The target is a KTSC domain-containing protein from Hymenobacter, possibly just one domain of it.

Target sequence: MPYSLQTFQSIPFEQQVTVVWNEGKYIATRYEEEDTVGLYHMDGGFFVELYYDSYQNKMVERTNSFSDPEGLEDYTPYVKLNDLM

Starting binder: MSPAEKFAEKIYLRILEHQKGDSEESKIEEKILEKAYDLVLGLWDISKLSDKELIDYLVEEMKKITSNPQEIDFFDRLVIIFLFPLKNTPNN

Here is the predicted structure of the unmutated complex.
């Protein structure tokens, strides 16, 4: 069965990243001053953001997971045709 | 404003951004956005569909227009980002 938001939030950070790589559908990338943030839609019906700090080796530094669709509004300008991961 | 009209407005604003771009990518995105606009305006009441039903319906309609996987994927992501906040905002 796919992860629920609650179960996803209970697992360790490194497992969260692995689950996103295995089950996540990439949606968009947004850019803040020092951060690159990738948004994923999960099979369990929630969203996960993967944050990178300063572009080093493209390693994920933290995650943020949510089900409230209002968190999607910042991504509307960043959905692009050739926005491949 | 209805959820469909709000979605159409977001698409229209994105089209205006693309009118400033001259790239082939930007023109393809603009064409897909225009088709999304037309499809959404044809919907009467998207609030009665589940999120999956709505995505499946819109993606199947887009597949009648294009066979390009990148364009279908772009539209799929567009639907998720633009429609889910409007459809699933319970205090409206």
């Amino acid at each position: 069965m796919p992860y629920s938001l609650q179960t996803f939030q209970s697992i360790p950070f490194e497992q969260q990243v692995t689950v996103v790589w295995n089950e996540g559908k990439y949606i968009a990338t947004r850019y803040e001053e020092e951060d690159t943030v990738g948004l994923y839609h999960m099979d369990g019906g929630f969203f996960v953001e993967l944050y990178y700090d300063s572009y080093q080796n493209k390693m994920v530094e933290r995650t943020n997971s949510f089900s409230d669709p209002e968190g999607l509004e910042d991504y509307t300008p960043y959905v692009k045709l050739n926005d491949l991961m | 404003m209805s959820p469909a009209e709000k979605f159409a407005e977001k698409i229209y604003l994105r089209i205006l951004e693309h009118q400033k771009g001259d790239s082939e990518e930007s023109k393809i995105e603009e064409k897909i956005l225009e088709k999304a606009y037309d499809l959404v305006l044809g919907l009467w009441d998207i609030s009665k569909l589940s999120d999956k039903e709505l995505i499946d319906y819109l993606v199947e309609e887009m597949k009648k227009i294009t066979s390009n996987p990148q364009e279908i994927d772009f539209f799929d992501r567009l639907v998720i980002i633009f429609l889910f906040p409007l459809k699933n905002t319970p205090n409206n």

All structures and changes in binding described here are computed predictions, and none has been checked by measurement.

## Step 1: E71 and D73

What follows from E71->R and D73->E, both in the binder's fourth helix? The pair is predicted to be harmful. Originally, E71 grazes target L81 and D73 forms a salt bridge with target K25. The variant cannot be placed reliably on the target, and either the charge reversal or the longer acid could be responsible.

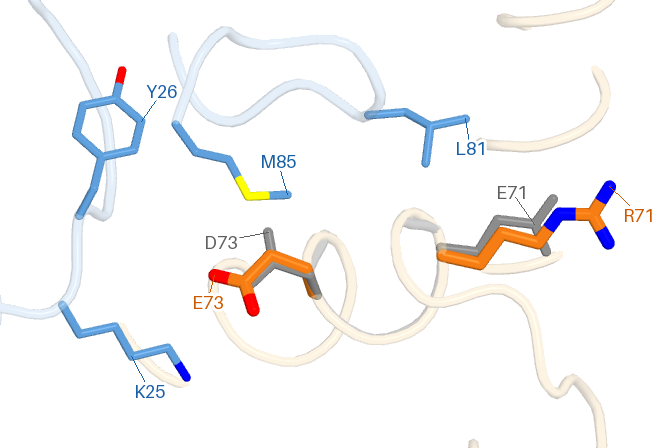
E71->R and D73->E near target K25, Y26 and L81, with old side chains gray, new ones orange and target residues blue. These views use one predicted model apiece and draw its polar contacts as dashes; the description keeps to bonds found in a majority of the models.

## Step 2: D76

How does D76->H, in the same helix, fare? It is predicted to stabilize the complex and becomes the current lead. A salt bridge with target K25 gives way to histidine resting against that lysine, while binder I80 gains contact with target H41. With D73 already pairing with K25, a ring may be more useful here than another acid.

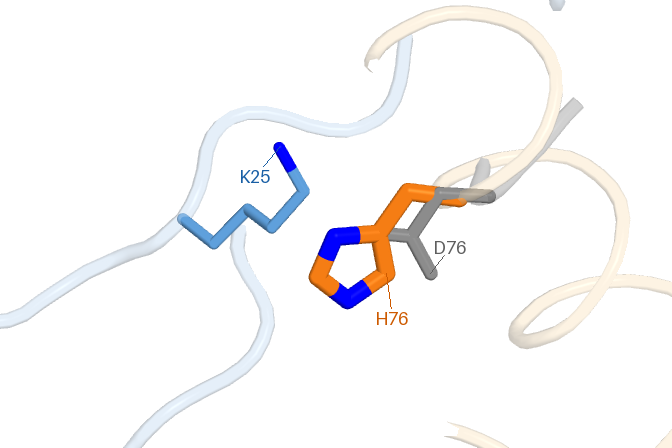
D76->H beside target K25.

## Step 3: E29

What does E29->P do in the second helix? It is predicted to be neutral and is not kept. Glutamate touches target L81 and hydrogen-bonds to its backbone, whereas proline makes no lasting contact. Binder R14 also loses its backbone bonds, but new hydrogen bonds from binder H18 to target P77 and V79, and from binder S26 to target N82, may compensate.

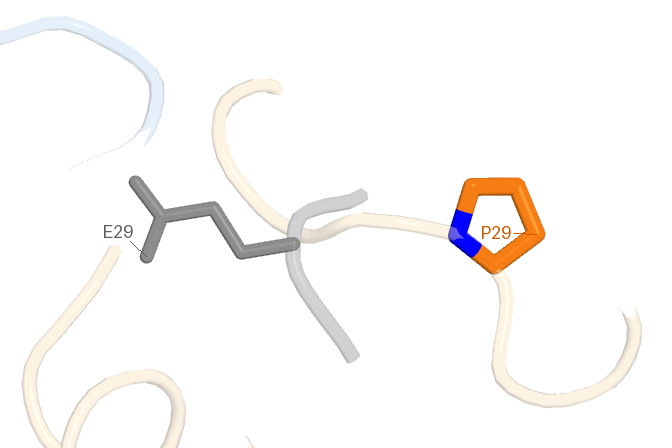
E29->P, with the old binder overlaid on the new pose and no target residue near enough to draw.

## Step 4: F82

What comes of F82->Y in the fourth helix? This replacement is predicted to be beneficial and joins H76 in the current lead. The ring still lies against target T76 and now also hydrogen-bonds to its backbone, as binder R14 stops doing so. The added hydroxyl plausibly outweighs that loss and some lost packing elsewhere.

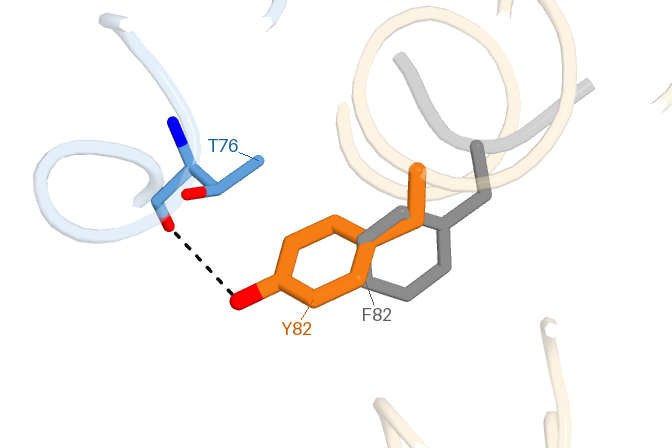
F82->Y beside target T76.

## Step 5: R14

How does R14->Q in the first helix compare with the current lead? The variant is less likely to bind, by the model, and is dropped. Arginine hydrogen-bonds to the backbone of target V79, but the shorter glutamine finds no stable partner in this pose. Binder Y82 also loses its bond to target T76.

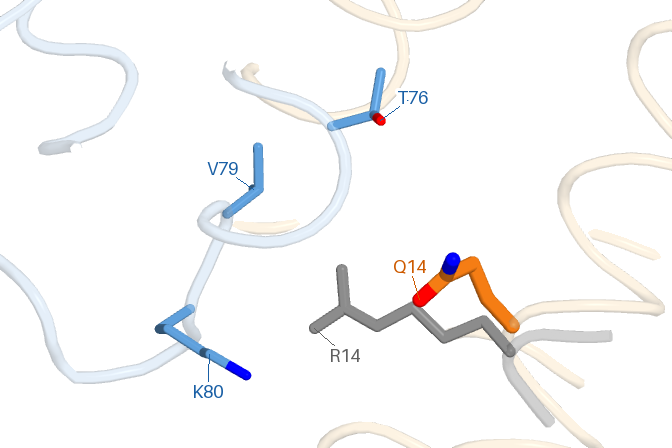
R14->Q near target T76, V79 and K80.

## Step 6: E25

What is the effect of E25->D in the second helix? It is predicted to be harmful, so E25 stays. Glutamate lies against target N82, while the shorter aspartate hydrogen-bonds to it. The contacts do not clearly explain the decline, but they show that a new hydrogen bond need not improve a design.

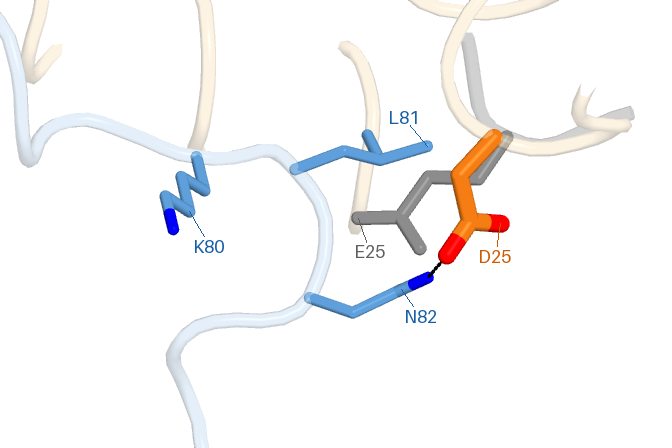
E25->D near target K80, L81 and N82.

## Step 7: I81

What happens with I81->T in the fourth helix? It is predicted to destabilize the complex severely. Isoleucine nestles among target I27, L72, Y75, T76 and V79, and with threonine the model finds no convincing arrangement. A smaller, polar side chain probably suits this largely hydrophobic patch poorly.

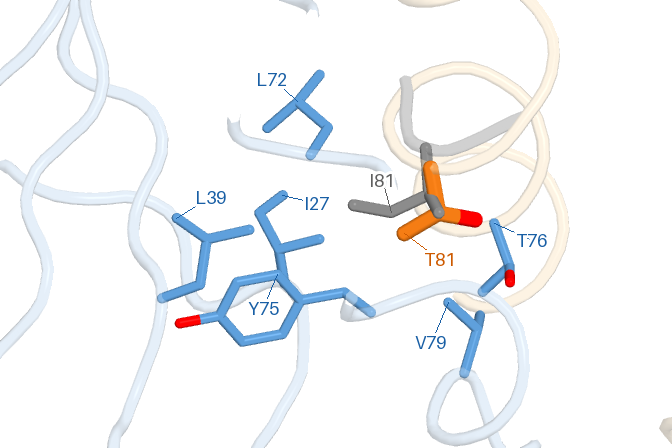
I81->T, with the variant overlaid on the earlier pose, near target I27, L72, Y75, T76 and V79.

## Step 8: I81

And I81->G at the same position? This too is predicted to be strongly deleterious, again with no dependable pose. Glycine leaves nothing to fill the patch and can weaken a helix. Together, the two replacements suggest a need for nonpolar bulk, and I81 stays.

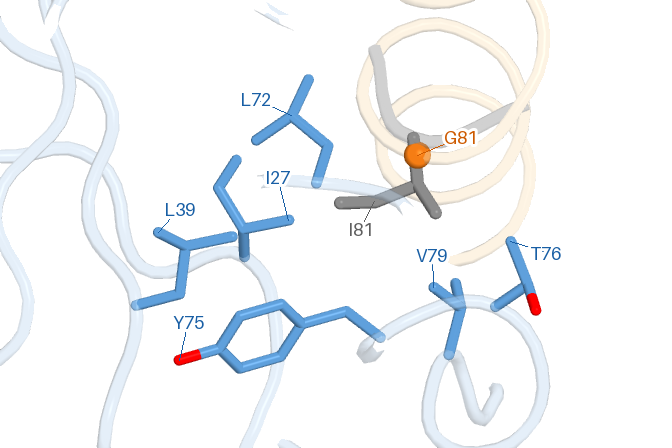
I81->G, with the variant overlaid on the earlier pose, near target I27, L72, Y75, T76 and V79.

## Step 9: Q70

Where does Q70->N, in the fourth helix, leave the design? It is predicted to be harmless, though no gain, and is not adopted. Glutamine only brushes target L81 and N82, and asparagine still brushes L81. So marginal a contact probably has little to lose from shortening.

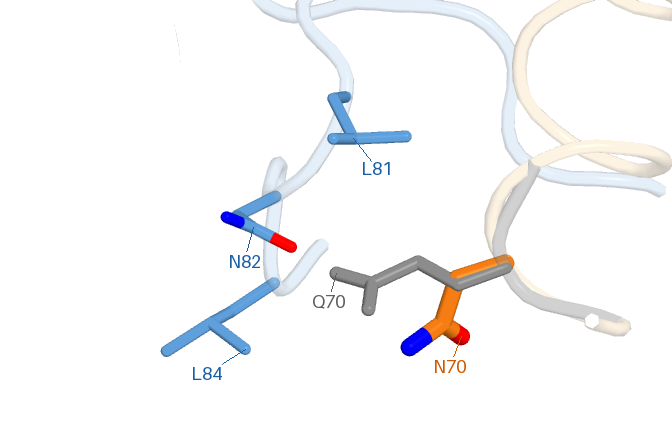
Q70->N near target L81, N82 and L84.

## Step 10: D73

How does the fourth helix respond to D73->Y? The variant is much less likely to bind, by the model, and is discarded. Tyrosine cannot reproduce aspartate's salt bridge with target K25, and the binder's placement becomes uncertain. Lost charge or added bulk could be the cause. Since the step 1 variant keeps an acid here and also declines, side-chain size may matter too.

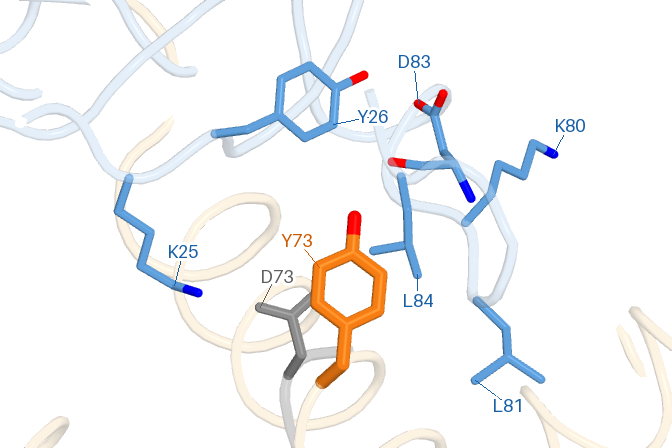
D73->Y, with the variant overlaid on the earlier pose, near target K25, Y26, K80 and L81.

## Step 11: F74

What does F74->L bring to the fourth helix? It is predicted to be deleterious, so F74 remains. Both side chains touch target V79, K80 and L81, but leucine probably covers this loop less fully than a broad ring. The hydrogen bond from binder Y82 to target T76 also disappears.

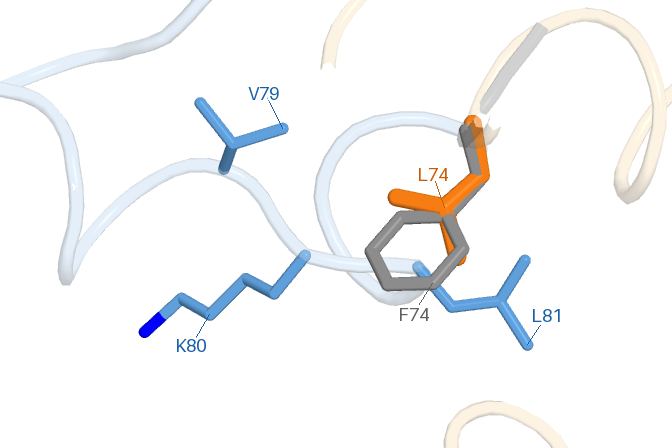
F74->L against target V79, K80 and L81.

## Step 12: R14 and R77

How do R14->K in the first helix and R77->A in the fourth fare together? They are predicted to destabilize the complex and are set aside. Lysine loses R14's bond to the target V79 backbone and only skims T76 and V79. Alanine still touches target I27 but gives up R77's contact with Y26 and its hydrogen bonds to the I27 and K80 backbones. Either loss could explain the result.

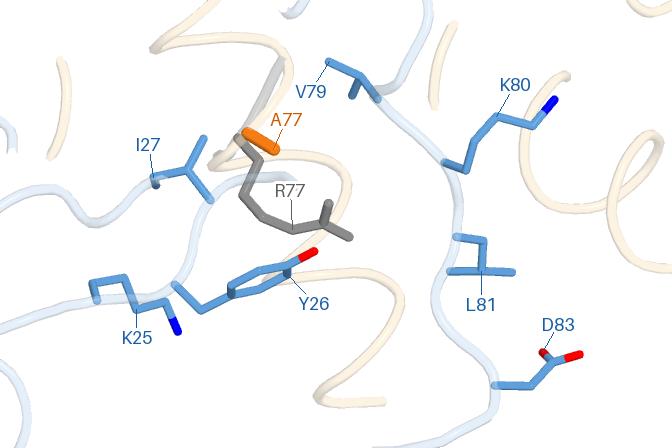
R77->A near target Y26, I27 and K80.

## Step 13: R14 and P85

What results from R14->Q combined with P85->V in the fourth helix? The pair is predicted to be very helpful, and both enter the current lead. Q14 touches and hydrogen-bonds to target T76, replacing arginine's bond to V79. V85 only grazes target P69 and L72, where proline sat more closely, while binder F7 newly meets target P69, E70 and E73.

Because R14->Q alone is predicted to be harmful in step 5, the gain depends on V85, though V85 is never tried alone. Removing proline may let the binder settle differently and bring its first helix against the target.

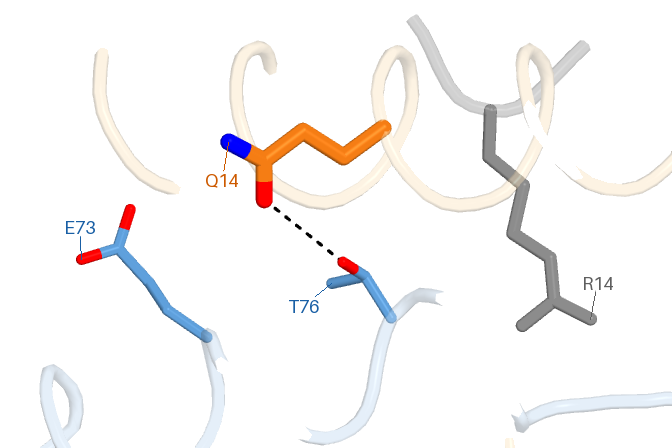
R14->Q near target E73 and T76, with the old binder overlaid on the new pose.

## Step 14: Q70 and F74

What do Q70->A and F74->Y, both in the fourth helix, do to the current lead? They are predicted to be highly deleterious and are not kept. Position 70 still skims target L81, and tyrosine retains phenylalanine's contacts with V79, K80 and L81. However, binder F7 loses target P69, E70 and E73. The added hydroxyl might shift the binder, but neither replacement is tested alone.

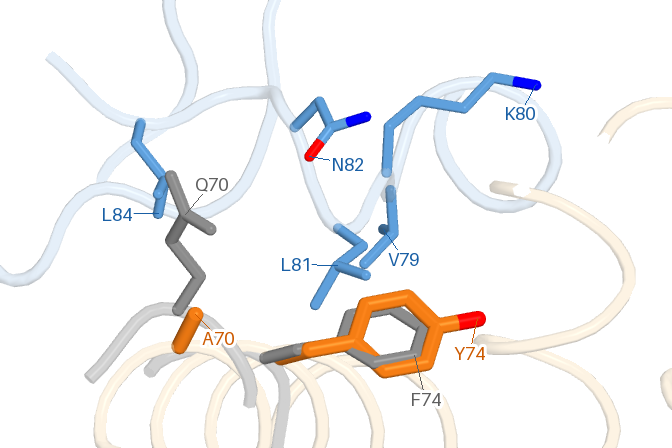
Q70->A and F74->Y near target V79, K80, L81 and N82.

## Step 15: F84

What is the outcome of F84->N in the fourth helix? It is predicted to destabilize the complex greatly, so F84 stays. Phenylalanine spans target F47, S67 and P69, whereas the small, polar asparagine reaches only F47. Binder F7 again loses its contacts, suggesting that the F84 ring helps hold the pose that engages the first helix.

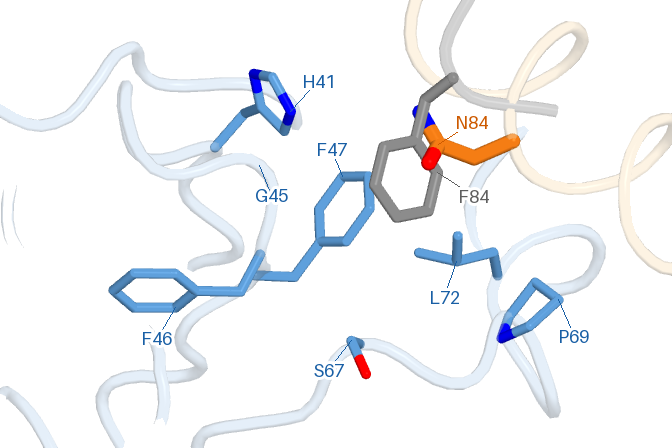
F84->N near target F47, S67 and P69.

## Step 16: I28

How does I28->F in the second helix turn out? The variant is far less likely to bind, by the model, and is dropped. Isoleucine lightly touches target L81, and phenylalanine makes no consistent target contact. That small loss hardly explains so large a decline, though the ring might disturb the binder's own packing.

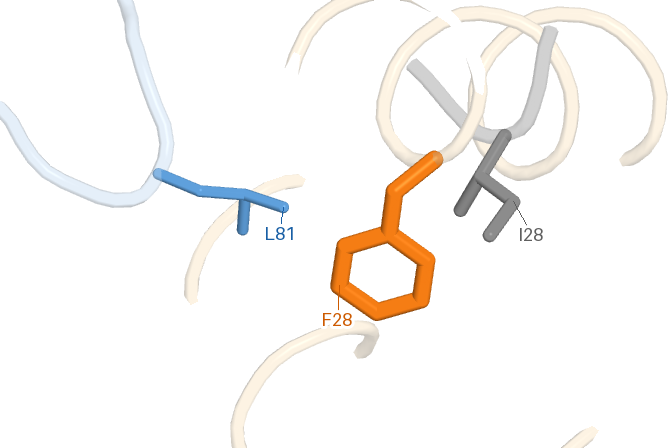
I28->F near target L81.

## What the predictions favor

The best design comes from step 13. It carries R14->Q, D76->H, F82->Y and P85->V, and is predicted, in a confidently modelled pose, to bind far better than the starting binder.

Final binder: MSPAEKFAEKIYLQILEHQKGDSEESKIEEKILEKAYDLVLGLWDISKLSDKELIDYLVEEMKKITSNPQEIDFFHRLVIIYLFVLKNTPNN

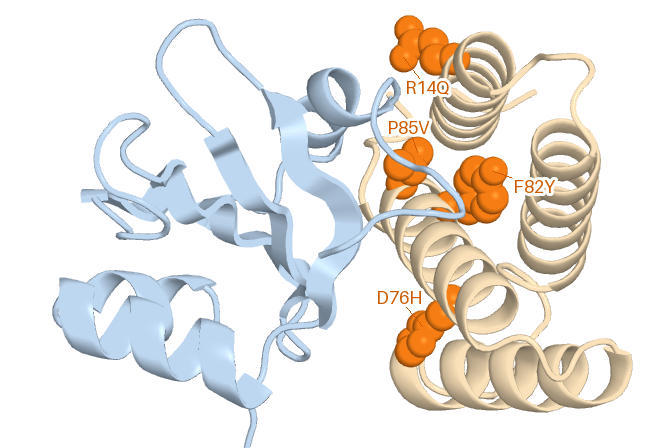
The final complex, with the target pale blue, the binder pale orange and side chains that differ from the start as orange spheres.

The predictions favor a nonpolar face on the binder's fourth helix: I81 against target I27 and V79, I80 against I27, H41 and F47, and phenylalanines at 74 and 84 against the V79 to L81 loop and the F47, S67 and P69 surface, respectively. Around it, they favor aspartate at 73 and histidine at 76 beside target K25, and tyrosine over phenylalanine at 82. R77 bonds to the target backbone, though its contribution is never isolated.

In the first helix, Q14 is favored when accompanied by V85, with Q14 meeting target T76 and F7 covering P69, E70 and E73. In the second, E25 at target N82 is preferred to aspartate. Binder positions 29 and 70 tolerate proline and asparagine, respectively, without gain.

The predictions argue against small or polar side chains at binder positions 81 and 84, leucine at 74, and aromatic rings at 28 and 73.